# Designing a minibinder against a bacterial glutathione S-transferase

The target is a glutathione S-transferase family protein from Pseudomonadota. Its site combines helices with adjoining loops, and the binder is a helical chain of 76 residues.

Target sequence: MMPALRLHGYAVSNYFNIVRAALIEKNVEFEIVTVRASQQPDFLAHSPMGKIPVLETPQGWMSETVAILEYIEDTQDGPCLHPVDPYLRARGRQIINIIQMYVEAQVRTLYPGVFMDGKNSPETVEAVRRMLIRASSALGRFGAPWPFLLGKELSYADLFAYYCFDIAERVTCFEYGRSLLAETEGLKAWFALMSKRASSRVVMADFDSALGSYLIEKNAAYNLGNEKWKNYAQRNA

Starting binder: MDDFEIFFEFLKLYYEDLEEIIYRYLNGKMTEEEFEEEMEEFMEELKDFVKSFIKHLRRKKKNGDGDDEDFYRRKY

Backbone model:
Amino acid sequence: MMPALRLHGYAVSNYFNIVRAALIEKNVEFEIVTVRASQQPDFLAHSPMGKIPVLETPQGWMSETVAILEYIEDTQDGPCLHPVDPYLRARGRQIINIIQMYVEAQVRTLYPGVFMDGKNSPETVEAVRRMLIRASSALGRFGAPWPFLLGKELSYADLFAYYCFDIAERVTCFEYGRSLLAETEGLKAWFALMSKRASSRVVMADFDSALGSYLIEKNAAYNLGNEKWKNYAQRNA
Amino acid sequence: MDDFEIFFEFLKLYYEDLEEIIYRYLNGKMTEEEFEEEMEEFMEELKDFVKSFIKHLRRKKKNGDGDDEDFYRRKY
């Protein structure tokens, strides 16, 4: 019997990985269909902005990561990833919005010079740096996580933040020689804890493999061999 | 679950990481330099986790959520 849900995307995509991790954490049966983002008409018919991930369901197609996560929570059994308390749910959405708009969207403007064969203008690099400082301060106002962003229970906010911060950390270490996770109290410890989850290990194994191939394909300046150990050690001096 | 039970439940993940490092070292799967690097990283992660827990306990005490007499005396 084929799974009712098919997740369309590519393992390098942090947003694809967020949805994939959520499905794994909820023990939902699904199939992966490997595709890249496209502006071709047949893809736009399923994803109006031409972006991944795209969820294929018996009722139709949907795009936009947060909408997909809410649909999964509303329709699928398994461990709950949305807080029961409405205030905590809203707090989770608030954190997701801050990260999406003021962290991920910002660092994405630097992808050409980091993950591709482009160059990032000094003006863009500086503007992103200033916004990331502001976003880190804003996230700090939520208090240090213990053990998760909203408290004792894993939520969509943790999954969203983990994959966004993984990419953002790589970008900030490359462009600024500084850890972004270090800018918000408790976030390094939270990130390390998240990396130990079974879903994180499965998803990140595929991400690491796909990223290696992607960097070669794009002739990227970013070097996977130096990213975690050498960059952090050298820059903390 | 109380705070220490949560702490020790998640601490098991660090135990598993340490166990894996020890296994790879004993089985010749890493150089001495690699072992030192991985142990240093492990110790830093563990320290950060413990500090996060201590901060959580301090926040609960400030908010009046726990009994002051027993707050820091949990033992295994």

Every structure and outcome here is computed, with each substitution's effect inferred from a predicted complex rather than measured. Each design is built from and compared with the reference, the best design so far. Substitutions are always in the binder, and residues numbered above 76 belong to the target.

1. With valine in place of Asp17 in the first helix, predicted affinity is lower. The aspartate forms salt bridges with the target's Lys196 and Arg201, whereas uncharged valine only rests against Lys196. The binder repositions and its Glu20 pairs with Arg201, apparently too little compensation. The starting design remains the reference.

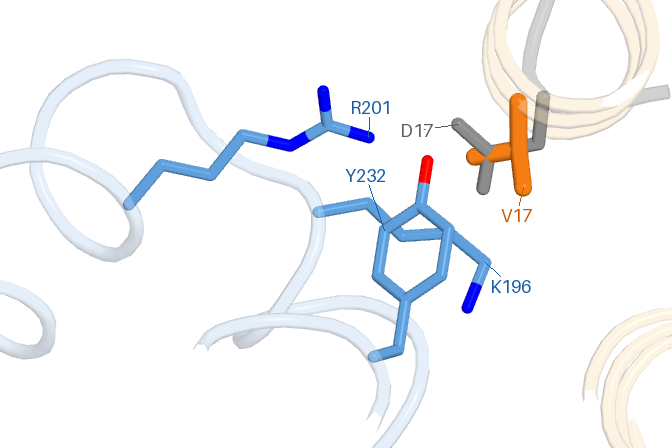
Valine in place of Asp17 near Lys196, Arg201 and Tyr232, with the old side chain gray, the new one orange and target residues blue. The close-ups each come from a single predicted structure, whose polar contacts are dashed; the text goes by what most predictions agree on, which may be fewer bonds.

2. Phenylalanine in place of Tyr14, together with lysine in place of Glu32, ranks better. In the first helix, the new ring keeps tyrosine's contact with the target's Lys196 and adds Leu193, a natural hydrophobic partner. Position 32, in the second helix, makes no lasting target contact either way. The binder settles differently, bringing Met1 and Asp68 against Lys152. Neither substitution can be credited alone, and both enter the new reference.

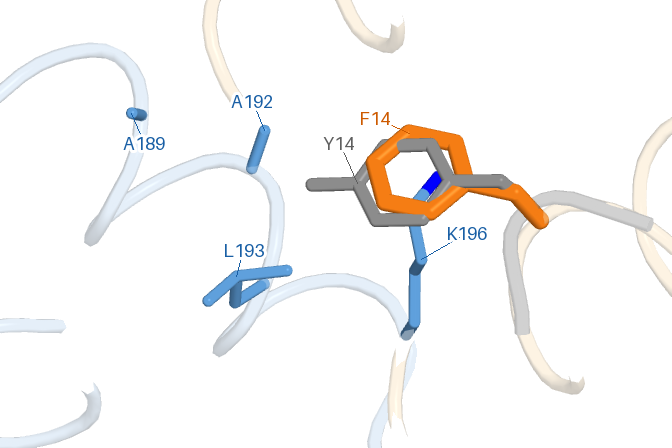
Phenylalanine in place of Tyr14, with the target's Ala189, Ala192, Leu193 and Lys196.

3. A design with leucine in place of Phe10 is predicted to bind better. This first-helix position still meets the target's Pro147 and Leu193 but gives up Phe148, and the binder's Tyr76 also loses contacts. Those losses do not explain the gain, though a smaller hydrophobic side chain may sit more comfortably here. Leu10 is carried forward.

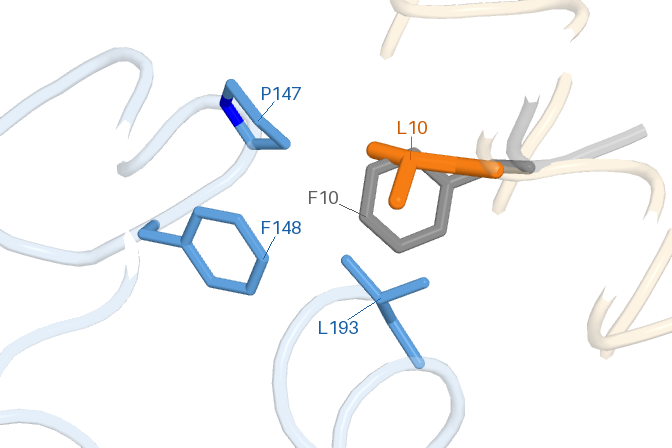
Leucine in place of Phe10, beside the target's Pro147, Phe148 and Leu193.

4. Putting proline in place of Leu13 lowers predicted affinity. Both residues touch the target's Lys196, but proline lacks the backbone hydrogen that a helix needs for bonding. Distortion of the first helix could explain why Ile6 loses Trp146 and Phe14 loses Leu193. Leu13 stays.

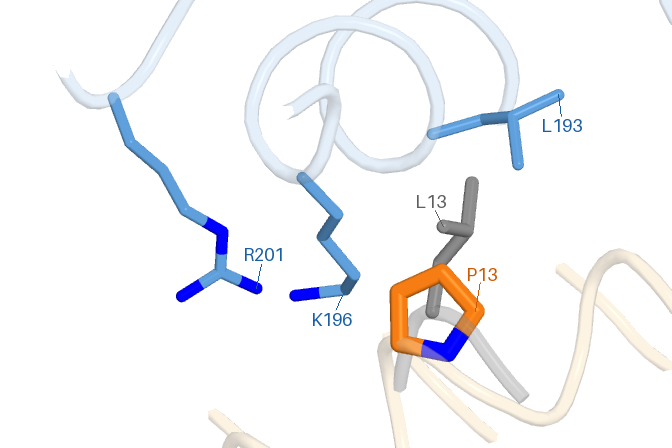
Proline in place of Leu13, near the target's Leu193, Lys196 and Arg201.

5. With leucine in place of Phe14, the design ranks far worse. Leucine keeps the target's Leu193 but no longer reaches Lys196. The binder moves, Asp17 stops resting against that lysine, and Glu45 loses its salt bridge to it, while Asp48 gains hydrogen bonds to the target backbone. An aromatic ring seems necessary to span Leu193 and Lys196, and Phe14 is retained.

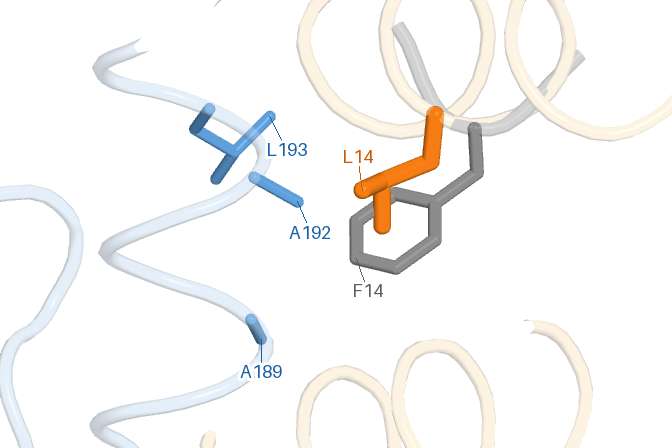
Leucine in place of Phe14 near the target's Ala189, Ala192 and Leu193, with the old binder overlaid on the new pose.

6. Glutamate in place of Asp48 and alanine in place of Ser52 leave the ranking about the same. Both lie in the second helix. The longer acid still touches the target's Ala189, and alanine sits against Trp146, which serine only grazes. Ile6 loses Trp146, however, so the changes may offset each other. Neither is kept.

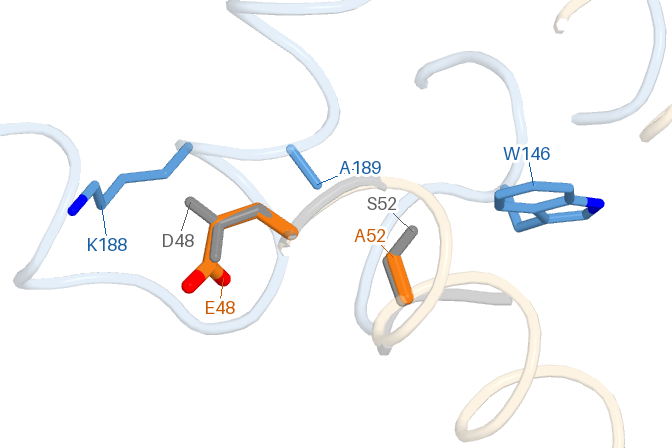
Glutamate in place of Asp48 and alanine in place of Ser52, with the target's Trp146, Lys188 and Ala189.

7. Methionine in place of Phe49 is predicted to bind worse. It preserves the second helix's contact with the target's Leu193 and adds Trp146, which Leu10 and Ser52 now touch too. The contacts therefore do not account for the decline. A rigid ring may support the interface better than a flexible chain, and Phe49 stays.

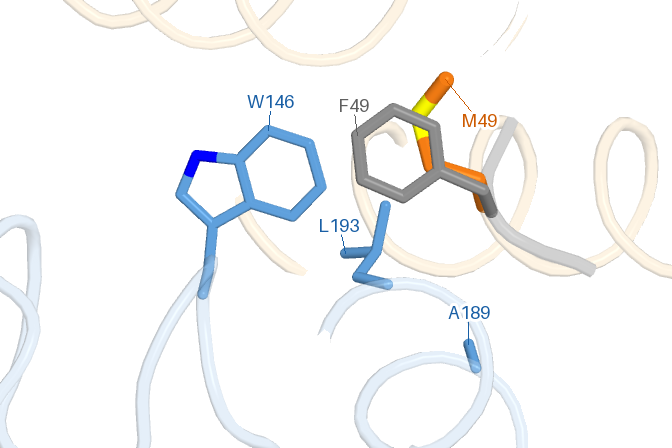
Methionine in place of Phe49, among the target's Trp146, Ala189 and Leu193.

8. Predicted affinity is essentially unchanged with valine in place of Ile6. Although a carbon shorter, valine meets the same target residues, Trp146, Pro147 and Lys152, and Asp3 gains a salt bridge to that lysine. Either branched hydrophobic residue appears adequate early in the first helix. The reference keeps isoleucine.

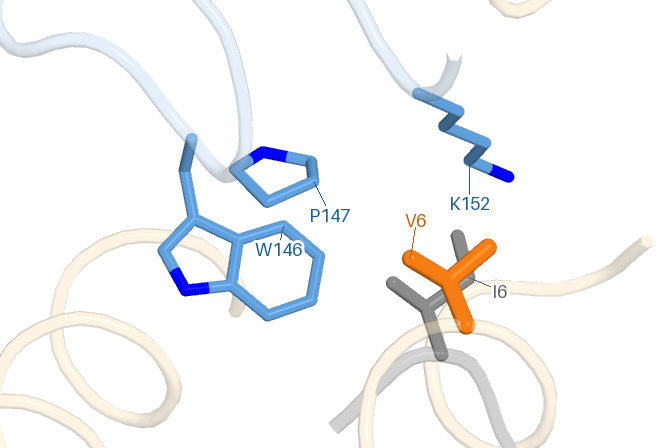
Valine in place of Ile6, next to the target's Trp146, Pro147 and Lys152.

9. Tyrosine in place of Arg74 ranks about level with the reference. Arginine, in the binder's tail, only brushes the target's Arg91, and tyrosine finds no consistent partner. Nearby Tyr72 loses its hydrogen bond to the Trp146 backbone and its contacts with Leu150 and Gly151, suggesting that this end contributes little. The substitution is dropped.

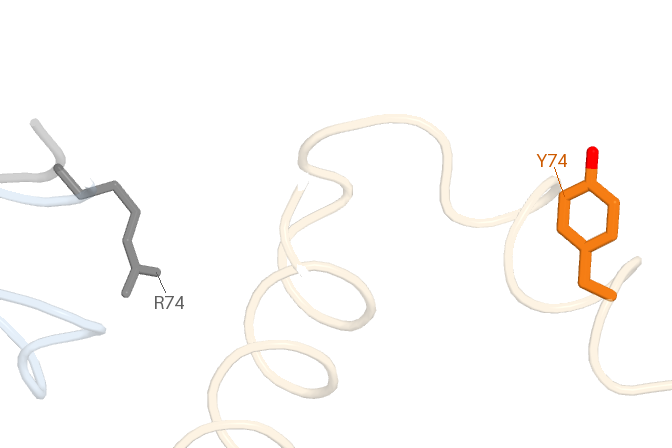
Tyrosine in place of Arg74, with the old binder overlaid on the new pose and no target residue close enough to draw.

10. Combining proline in place of Leu13 with tyrosine in place of Phe49 gives lower predicted affinity. Proline still touches the target's Lys196, and tyrosine adds Trp146 to the existing Leu193 contact. The binder shifts, with Ile6 losing Trp146, Phe14 losing Leu193 and Asp17 no longer lying against Lys196. The resemblance to design 4 makes proline the likely cause. Neither substitution is adopted.

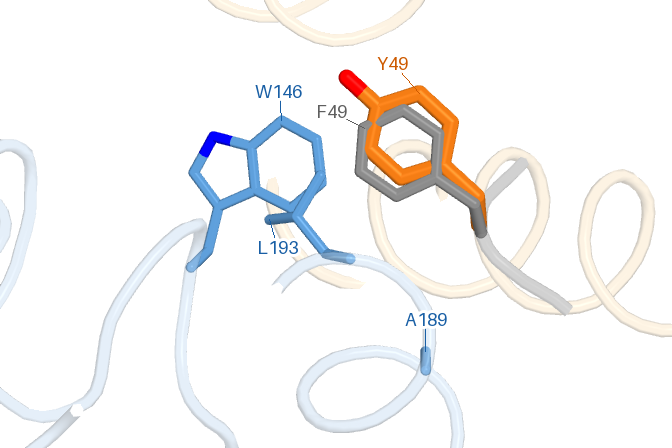
Tyrosine in place of Phe49, with the target's Trp146, Ala189 and Leu193.

11. Restoring tyrosine in place of Phe14 makes no appreciable difference to the ranking. Both rings contact the target's Leu193 and Lys196, although Leu13 now loses that lysine. With Leu10 present, the hydroxyl seems tolerated, which cautions against attributing design 2's gain simply to its removal. The reference retains phenylalanine.

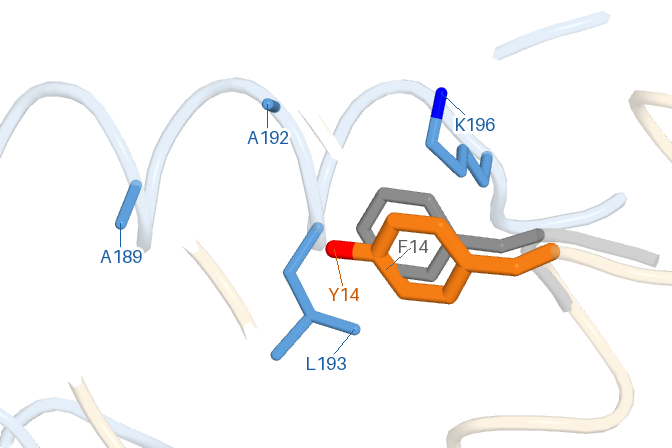
Tyrosine in place of Phe14, near the target's Ala189, Ala192, Leu193 and Lys196.

12. A design with lysine in place of Arg59 is predicted to bind about as well as the reference. Arginine forms a salt bridge from the second helix to the target's Glu185, while the shorter lysine holds no stable contact despite sharing its charge. That bridge looks dispensable, though Arg59 stays.

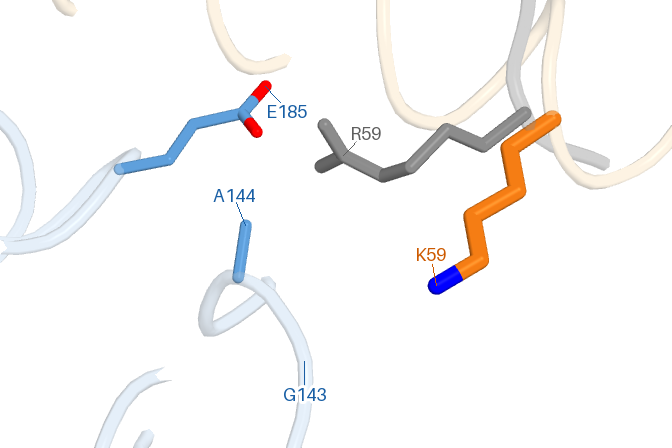
Lysine in place of Arg59, with the target's Gly143, Ala144 and Glu185.

13. With isoleucine in place of Met30 and alanine in place of Ser52, predicted affinity holds steady. Position 30 lies in a loop and engages the target with neither side chain. As in design 6, alanine meets the target's Trp146 while Ile6 loses it, apparently an even trade. The reference is unchanged.

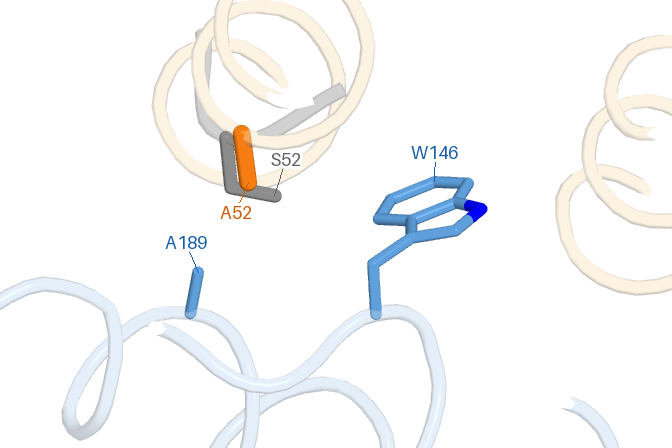
Alanine in place of Ser52, beside the target's Trp146 and Ala189.

14. Glutamate in place of Asp48, paired with tyrosine in place of Phe49, ranks much like the reference. The acid keeps the target's Ala189, and the ring keeps Leu193 while adding Trp146, which Ile6 again loses. Tyrosine thus seems acceptable here, further implicating proline in design 10. Neither substitution goes forward.

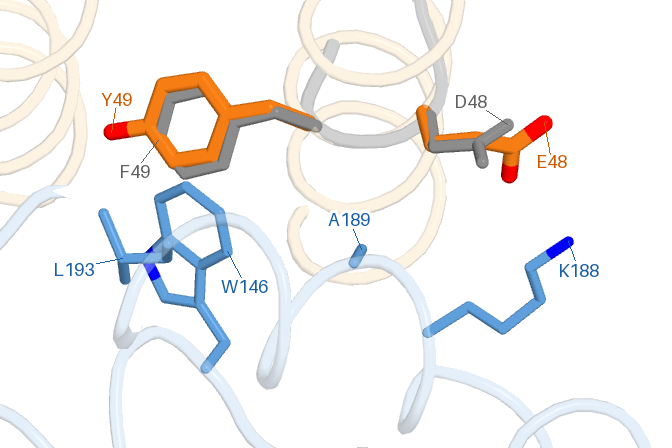
Glutamate in place of Asp48 and tyrosine in place of Phe49, with the target's Trp146, Lys188, Ala189 and Leu193.

15. Tryptophan in place of Asp17, along with tyrosine in place of Lys55, is predicted to bind far worse. Tryptophan touches the target's Lys196 but cannot form a salt bridge. In the second helix, tyrosine lies against Ala144 and Glu185, where lysine barely reaches the glutamate, while Asp48 loses Ala189 and Arg59 loses its bridge. Design 1 makes the missing charge at position 17 a likely contributor, but the two effects are not separated. Both substitutions are discarded.

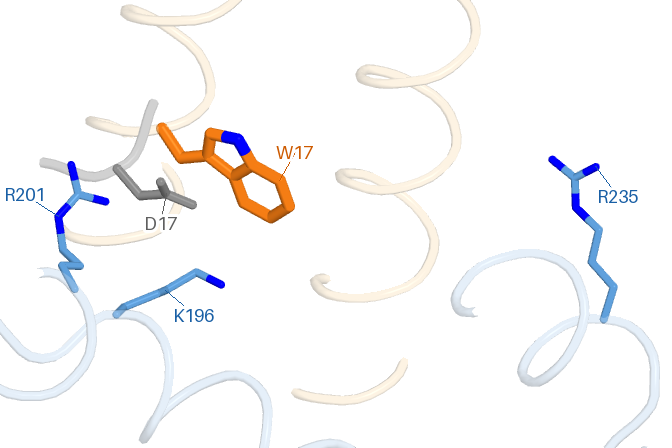
Tryptophan in place of Asp17, near the target's Lys196, Arg201 and Arg235.

The best design overall is design 3, carrying Leu10, Phe14 and Lys32. It ranks far better than the start, and its interface is predicted with confidence.

Final binder: MDDFEIFFELLKLFYEDLEEIIYRYLNGKMTKEEFEEEMEEFMEELKDFVKSFIKHLRRKKKNGDGDDEDFYRRKY

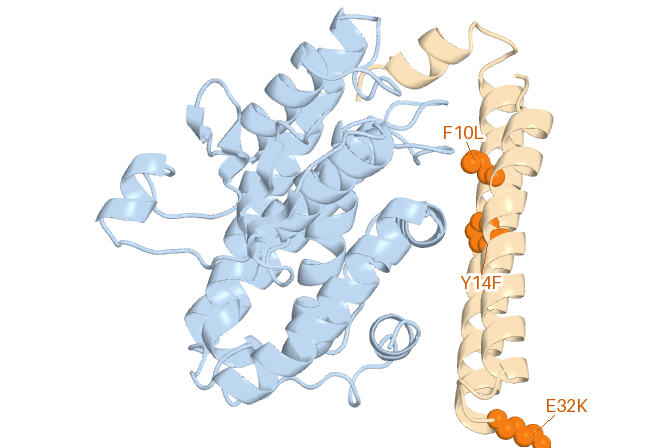
The final complex, with the target pale blue, the binder pale orange and side chains that differ from the start as orange spheres.

The predictions favor a binder whose first two helices cover the target's Trp146, Pro147 and Leu193 with hydrophobic side chains and flank Lys196 with acids. They prefer leucine to phenylalanine at binder position 10, an aromatic ring at 14 and 49, and aspartate at 17, which shares Lys196 with Glu45. Isoleucine or valine serves at 6. Phe7, Phe53 and His56 also lie against Trp146, though none is varied here. Positions 30, 48, 52, 59 and 74 appear tolerant of the substitutions tried. The changes to avoid are proline within the first helix, leucine at 14, methionine at 49 and an uncharged hydrophobic residue at 17.